Nanobody variants against holo-[acyl-carrier-protein] synthase

Target, the synthase from Epsilonproteobacteria: MIGIDIVSISRIDEMINKFGEKALKRFLNESEILLTKSSQNAAGFWAAKEAFSKALGTGIGSECSFLDIEISKDQKGKPFFTTKTLNKFNIKQADLSISHDGGFAIAAVILLK

Starting nanobody: EVQLLESGGGEVQPGGSLRLSCAASGFTFPILLMSWYRQAPGKQREWVSTIISDGSTQYAESVKGRFTISRDNAKNTLYLQMSSLRAEDTAVYYCAARTVPRGNVNFAEYWGQGTLVTVKP

A model of the two together, with the target as the first chain:
Amino acid sequence: MIGIDIVSISRIDEMINKFGEKALKRFLNESEILLTKSSQNAAGFWAAKEAFSKALGTGIGSECSFLDIEISKDQKGKPFFTTKTLNKFNIKQADLSISHDGGFAIAAVILLK
Amino acid sequence: EVQLLESGGGEVQPGGSLRLSCAASGFTFPILLMSWYRQAPGKQREWVSTIISDGSTQYAESVKGRFTISRDNAKNTLYLQMSSLRAEDTAVYYCAARTVPRGNVNFAEYWGQGTLVTVKP
């Protein structure tokens, strides 16, 4: 199962500038806020969660909210979905890649049930 | 001018307690989170604890159950209550703050000068 999403960094930045912490809490868990050092990081997490929900086939909503999805980073800074997230959605294996270019954040997600 | 001023460091026996303070001033944007870091001689700086502006807290595994982070928003002061201190807690403790300045894609980080905590062997 594959999902992809592209997010405008400037739109995420505008939301953060307008609402501050409240904007981050709309789509980030507490551990993810600690990892977020820029609007670019935040946009990457947004794109990753949207892509996850698309790969799952639900989209973001009551079945799969932004806050139901938790992303962490390994020692080398590679993002991954936590085991807690995979267990919640009965996913055996997931892969995640996030890239930034031209004012956009792009995420690709592969899920294996 | 943004300033973070730590205090409350000193010498303590194993099993003892100390309370660190960090007075914050000069911030023109809301503080998203404040953190304590520590650096032992010859080691890299390591994260100890964070409090986010909504009051939620996170701790490094090595200090869970022994350290408590808190913040007095009225005084703009961060605290670290340390108890059951061990020799491995000996370090310079740093206060840090992160803000979200308008018009910048990078969040701003500020650091204090540090306060020394020594737990005698």

The site spans helical target residues between D13 and S39, plus loop residues G20 and T36 to S38. Numbering is sequential along each chain, not by an antibody scheme. Every structure and outcome here comes from computational prediction rather than measurement.

1. What does Q58→N/F107→Q do to the starting design? Binder Q58, in CDR2, hydrogen-bonds to the backbone of target E30, while F107, in CDR3, lies against target L24 and T36 to S38. The pair is predicted to be harmful and is dropped. No reliable binding arrangement emerges; losing the aromatic ring may matter, but either mutation could be responsible.

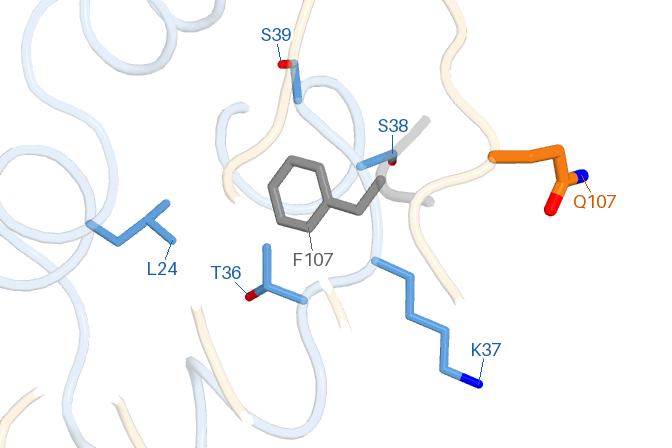
F107→Q on the earlier pose near target L24 and T36 to S39, with the old side chain gray, the new one orange and target residues blue. The close-ups each come from a single predicted structure, whose polar contacts are dashed; some don't hold up in repeat predictions, and the text doesn't count them.

2. How does V100→I fare? This CDR3 valine only grazes target I16. The modelled interface improves, and the variant becomes the running best. Isoleucine rests against target I16 and G20, so its extra carbon probably closes a small nonpolar gap.

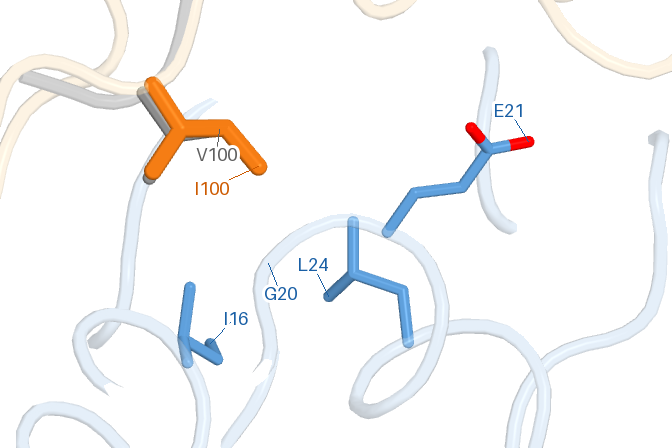
V100→I beside target I16, G20, E21 and L24.

3. What happens with G103→D? The CDR3 glycine sits just within reach of target N17. The variant is a far poorer predicted binder, with no dependable placement. The loop may need glycine's backbone freedom, or lack room for a charged side chain.

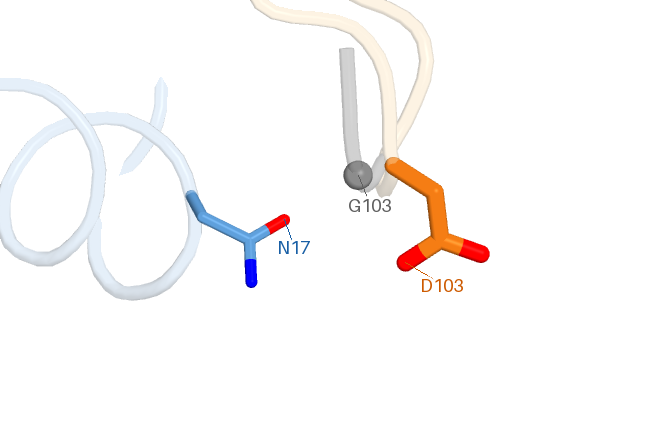
G103→D beside target N17.

4. What about F107→L/E109→R, both in CDR3? In the running best, F107 also reaches target I16, while E109 brushes target K37. The modelled interface deteriorates sharply, leaving the contacts uncertain. Leucine may cover too little of the ring's patch, or arginine may repel K37.

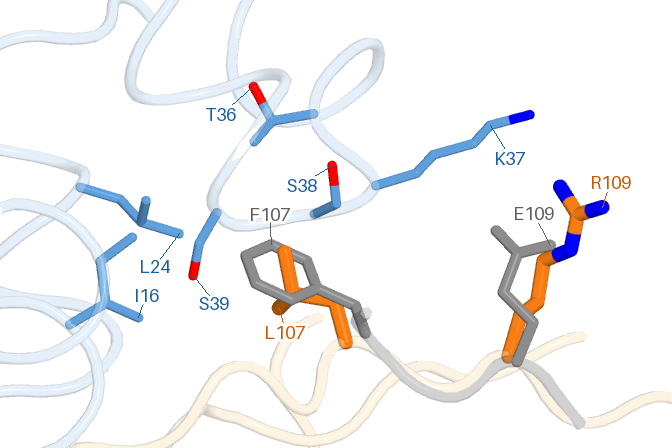
F107→L/E109→R on the earlier pose, with target I16, L24 and T36 to S39.

5. How does CDR2 respond to I52→V/Q58→K? Binder I52 contacts target E30 and I33, and Q58 meets target E30 and S31. The combination is predicted to be very harmful, and the nanobody cannot be placed reliably. Any attraction between lysine and E30 apparently fails to offset a smaller nonpolar side chain or the loss of glutamine's hydrogen bond.

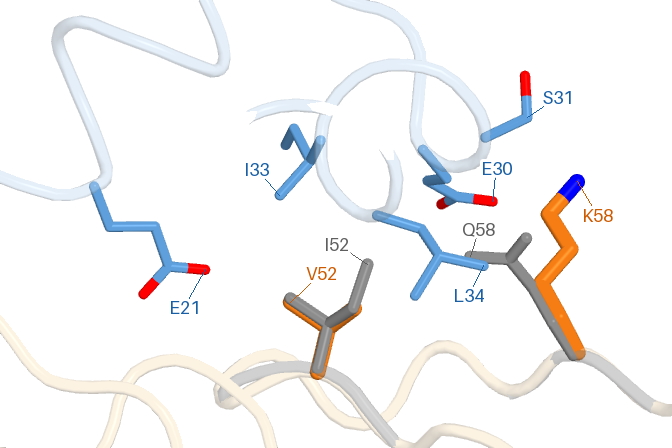
I52→V/Q58→K on the earlier pose, with target E21, E30, S31, I33 and L34.

6. What follows from Q58→N/R98→I? Both original residues hydrogen-bond to the target backbone, Q58 at E30 and CDR3's R98 at L34 and T36. The result is a poorer predicted binder. It docks differently, with N58 against target F104 and I98 against target D101 and I106, suggesting that the original bonds help set the orientation.

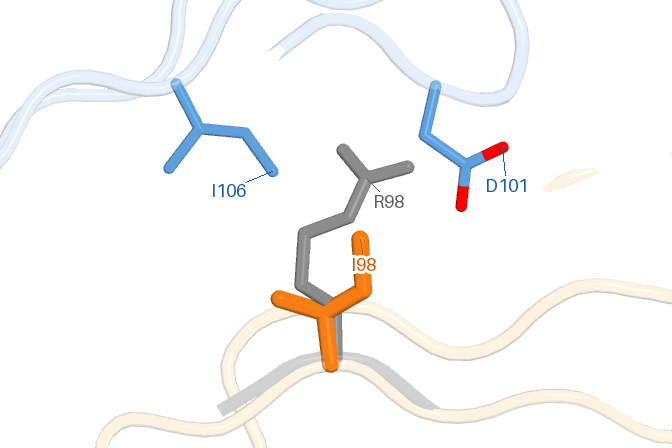
R98→I near target D101 and I106, with the old binder overlaid on the new pose.

7. Where does D54→I/N104→D lead? D54, in CDR2, forms a salt bridge with target K25 but sits near acidic E21 and E30; N104, in CDR3, skims target D13 and N17. The modelled interface deteriorates greatly, with no clear docking. Isoleucine cannot keep the salt bridge, and the new aspartate may repel target D13.

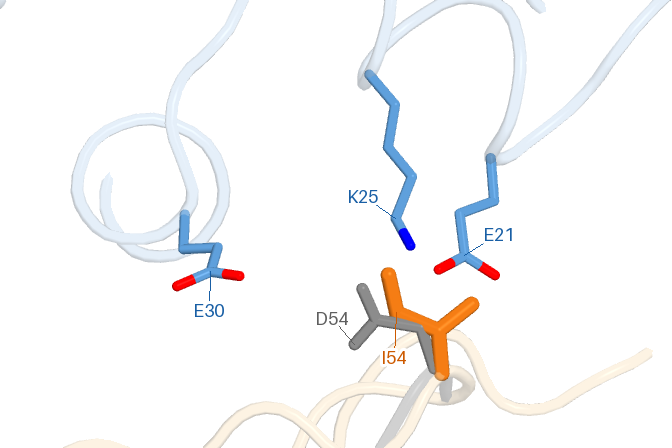
D54→I on the earlier pose, with target E21, K25 and E30.

8. What is the effect of T50→Q/F107→W? T50, in CDR2, leans on target L34, and F107 occupies its patch beside target I16 and L24. Predicted binding is much poorer, and the new contacts are unreliable. Both replacements are larger, so crowding at either position is plausible.

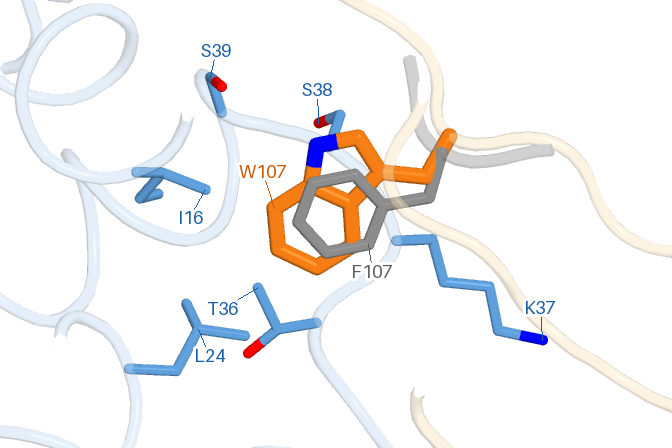
F107→W among target I16, L24 and T36 to S39.

9. How does I52→V/N106→I compare with the running best? I52 touches target E30 and I33, whereas CDR3's N106 has only glancing contact with target K37 and S38. This is a far poorer predicted binder, without a trustworthy arrangement. Valine at 52 also appears in variant 5, which casts suspicion on the shorter side chain without isolating it.

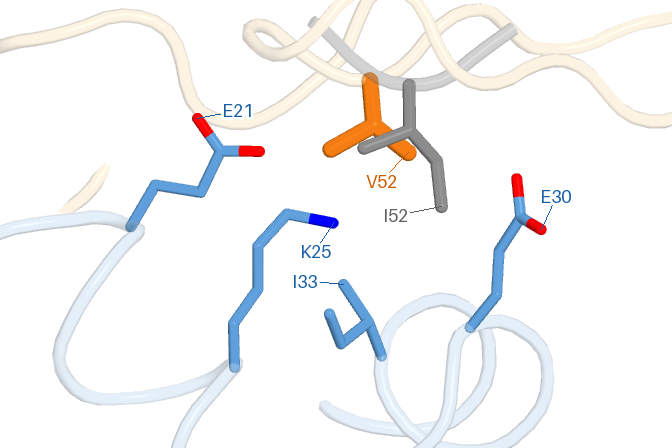
I52→V beside target E21, K25, E30 and I33.

10. What comes of L33→Y/S53→G? Binder L33, in CDR1, lightly touches target I33 and L34; S53, in CDR2, hydrogen-bonds to target E21. Together the mutations are predicted to be very harmful, and no convincing complex forms. Glycine lacks serine's bonding hydroxyl, and tyrosine may be too bulky here.

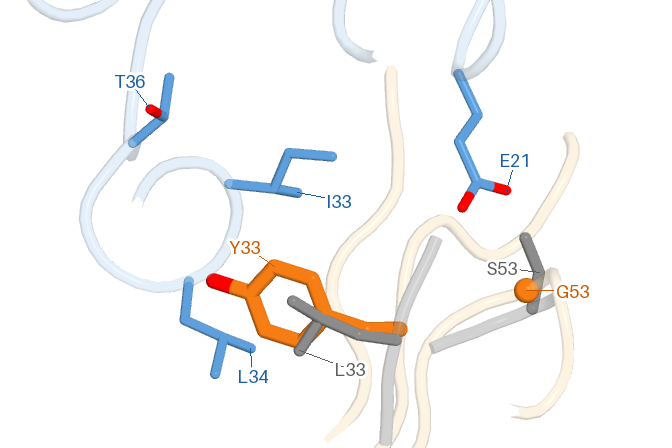
L33→Y/S53→G beside target E21, I33, L34 and T36.

11. What does R98→G do alone? Besides bonding to the backbone of target L34 and T36, the arginine lies along target K37, close to its positive charge. The modelled interface deteriorates severely and has no settled geometry. Arginine's contacts seem to outweigh any repulsion, though glycine may also loosen the loop.

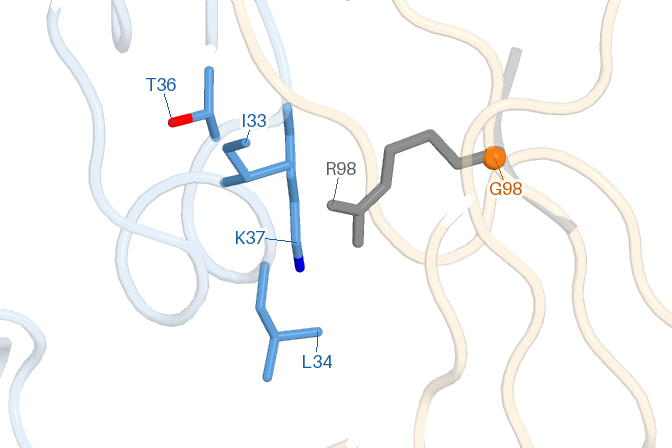
R98→G on the earlier pose, with target I33, L34, T36 and K37.

12. And R98→V? A branched nonpolar residue replaces the arginine that reaches target L34, T36 and K37. Predicted binding is again much poorer, with placement uncertain. Since valine fares as glycine does, lost reach and hydrogen bonding explain the results better than added flexibility.

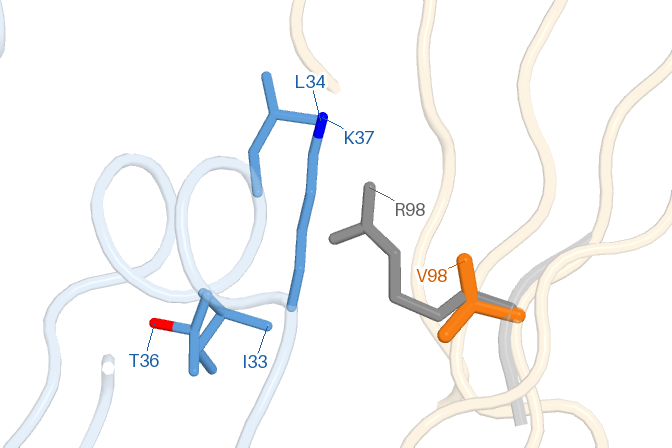
R98→V on the earlier pose, with target I33, L34, T36 and K37.

13. How does L32→F/V105→L turn out? L32, in CDR1, nestles against target E21, L24 and I33, while V105, in CDR3, pairs its backbone with that of target S39. The change is predicted to be strongly harmful and gives no credible docking. Extra bulk could disturb either contact.

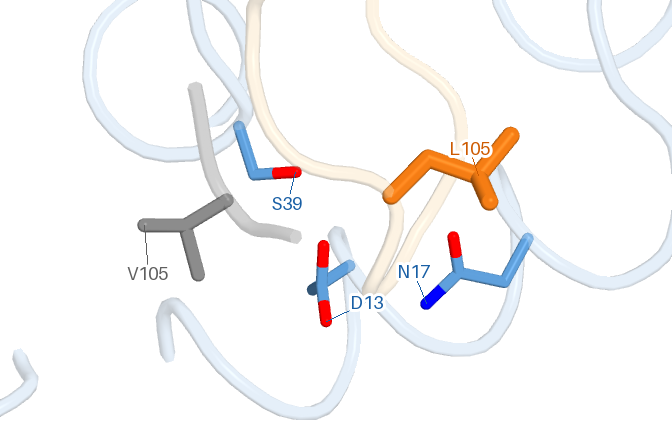
V105→L on the earlier pose, with target D13, N17 and S39.

14. What does Q58→E change? The glutamine bonds to the backbone of target E30 and touches S31. The variant is a poorer predicted binder, so variant 2 remains the running best. Glutamate contacts target E30 and L34 but loses the hydrogen bond and puts a negative charge beside E30. Both probably cost something, even though binder D54 is no longer close to that acid.

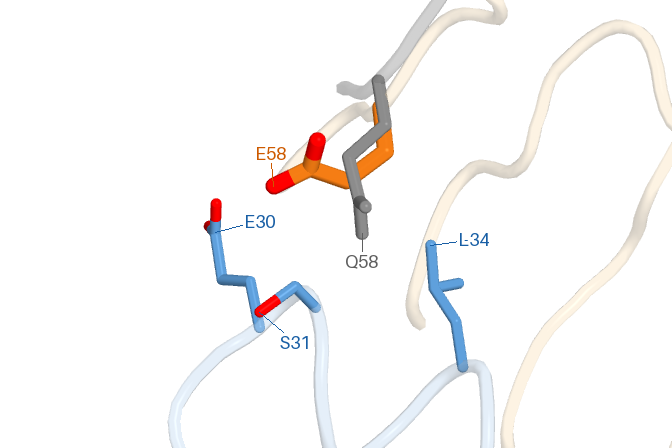
Q58→E beside target E30, S31 and L34.

15. What happens with I52→L/V105→P? I52 sits against target E30 and I33, and V105 makes the backbone bond to target S39. The pair is predicted to be helpful and joins the running best. Leucine retains only the I33 contact, while proline preserves the S39 bond. Proline may stiffen CDR3 in a suitable shape, but the contacts do not explain the gain or assign it to either mutation.

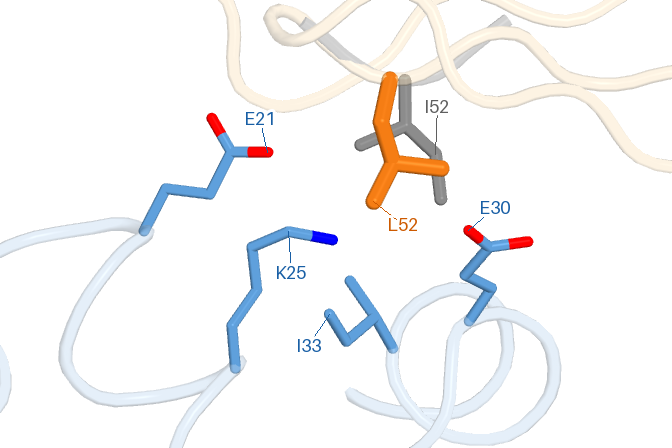
I52→L beside target E21, K25, E30 and I33.

16. How does L52→I/P101→I fare? Binder L52 touches target I33, and P101, in CDR3, just reaches target N17. The modelled interface improves, and both mutations are kept. I52 regains contact with target E30, while I101 still only grazes N17. Restored packing or an altered loop shape could account for the result.

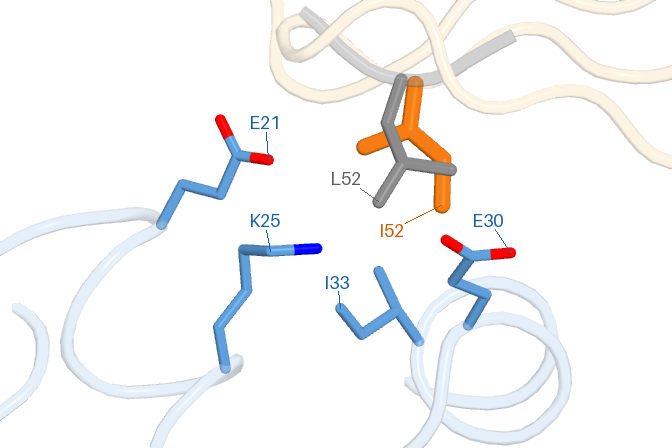
L52→I beside target E21, K25, E30 and I33.

Variant 16 is the overall best, differing from the start by V100→I/P101→I/V105→P. It is a far better predicted binder than the start, with an interface modelled at moderate confidence.

Final nanobody: EVQLLESGGGEVQPGGSLRLSCAASGFTFPILLMSWYRQAPGKQREWVSTIISDGSTQYAESVKGRFTISRDNAKNTLYLQMSSLRAEDTAVYYCAARTIIRGNPNFAEYWGQGTLVTVKP

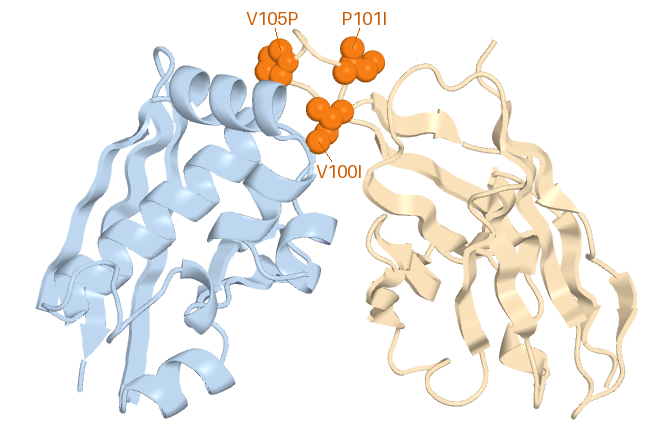
The whole final complex, with the target pale blue, the binder pale orange and side chains that differ from the start as orange spheres.

What does this target want from a binder? In CDR3, the predictions favor arginine at 98 to hydrogen-bond to the backbone of target L34 and T36, isoleucine at 100 against target I16 and G20, and phenylalanine at 107 across target I16, L24 and T36 to S38. In the best design, binder G103, P105 and F107 also make backbone hydrogen bonds to target N17, S39 and K37 respectively. I101 and P105 each enter alongside another mutation, so their separate worth is unknown.

Elsewhere, the predictions favor keeping binder L32, W47, T50 and I52 against the nonpolar surface of target L24, I33 and L34. Polar side chains complete the interface: S53 bonds to target E21, D54 pairs with target K25, and S56 and Q58 bond to target E30.

They disfavor short replacements for R98 and acidic residues at binder positions 58 and 103. On the weaker evidence of paired mutations, they also discourage replacing F107, shortening I52, removing the polar groups at 53 and 54, and adding bulk at 32, 33 or 50.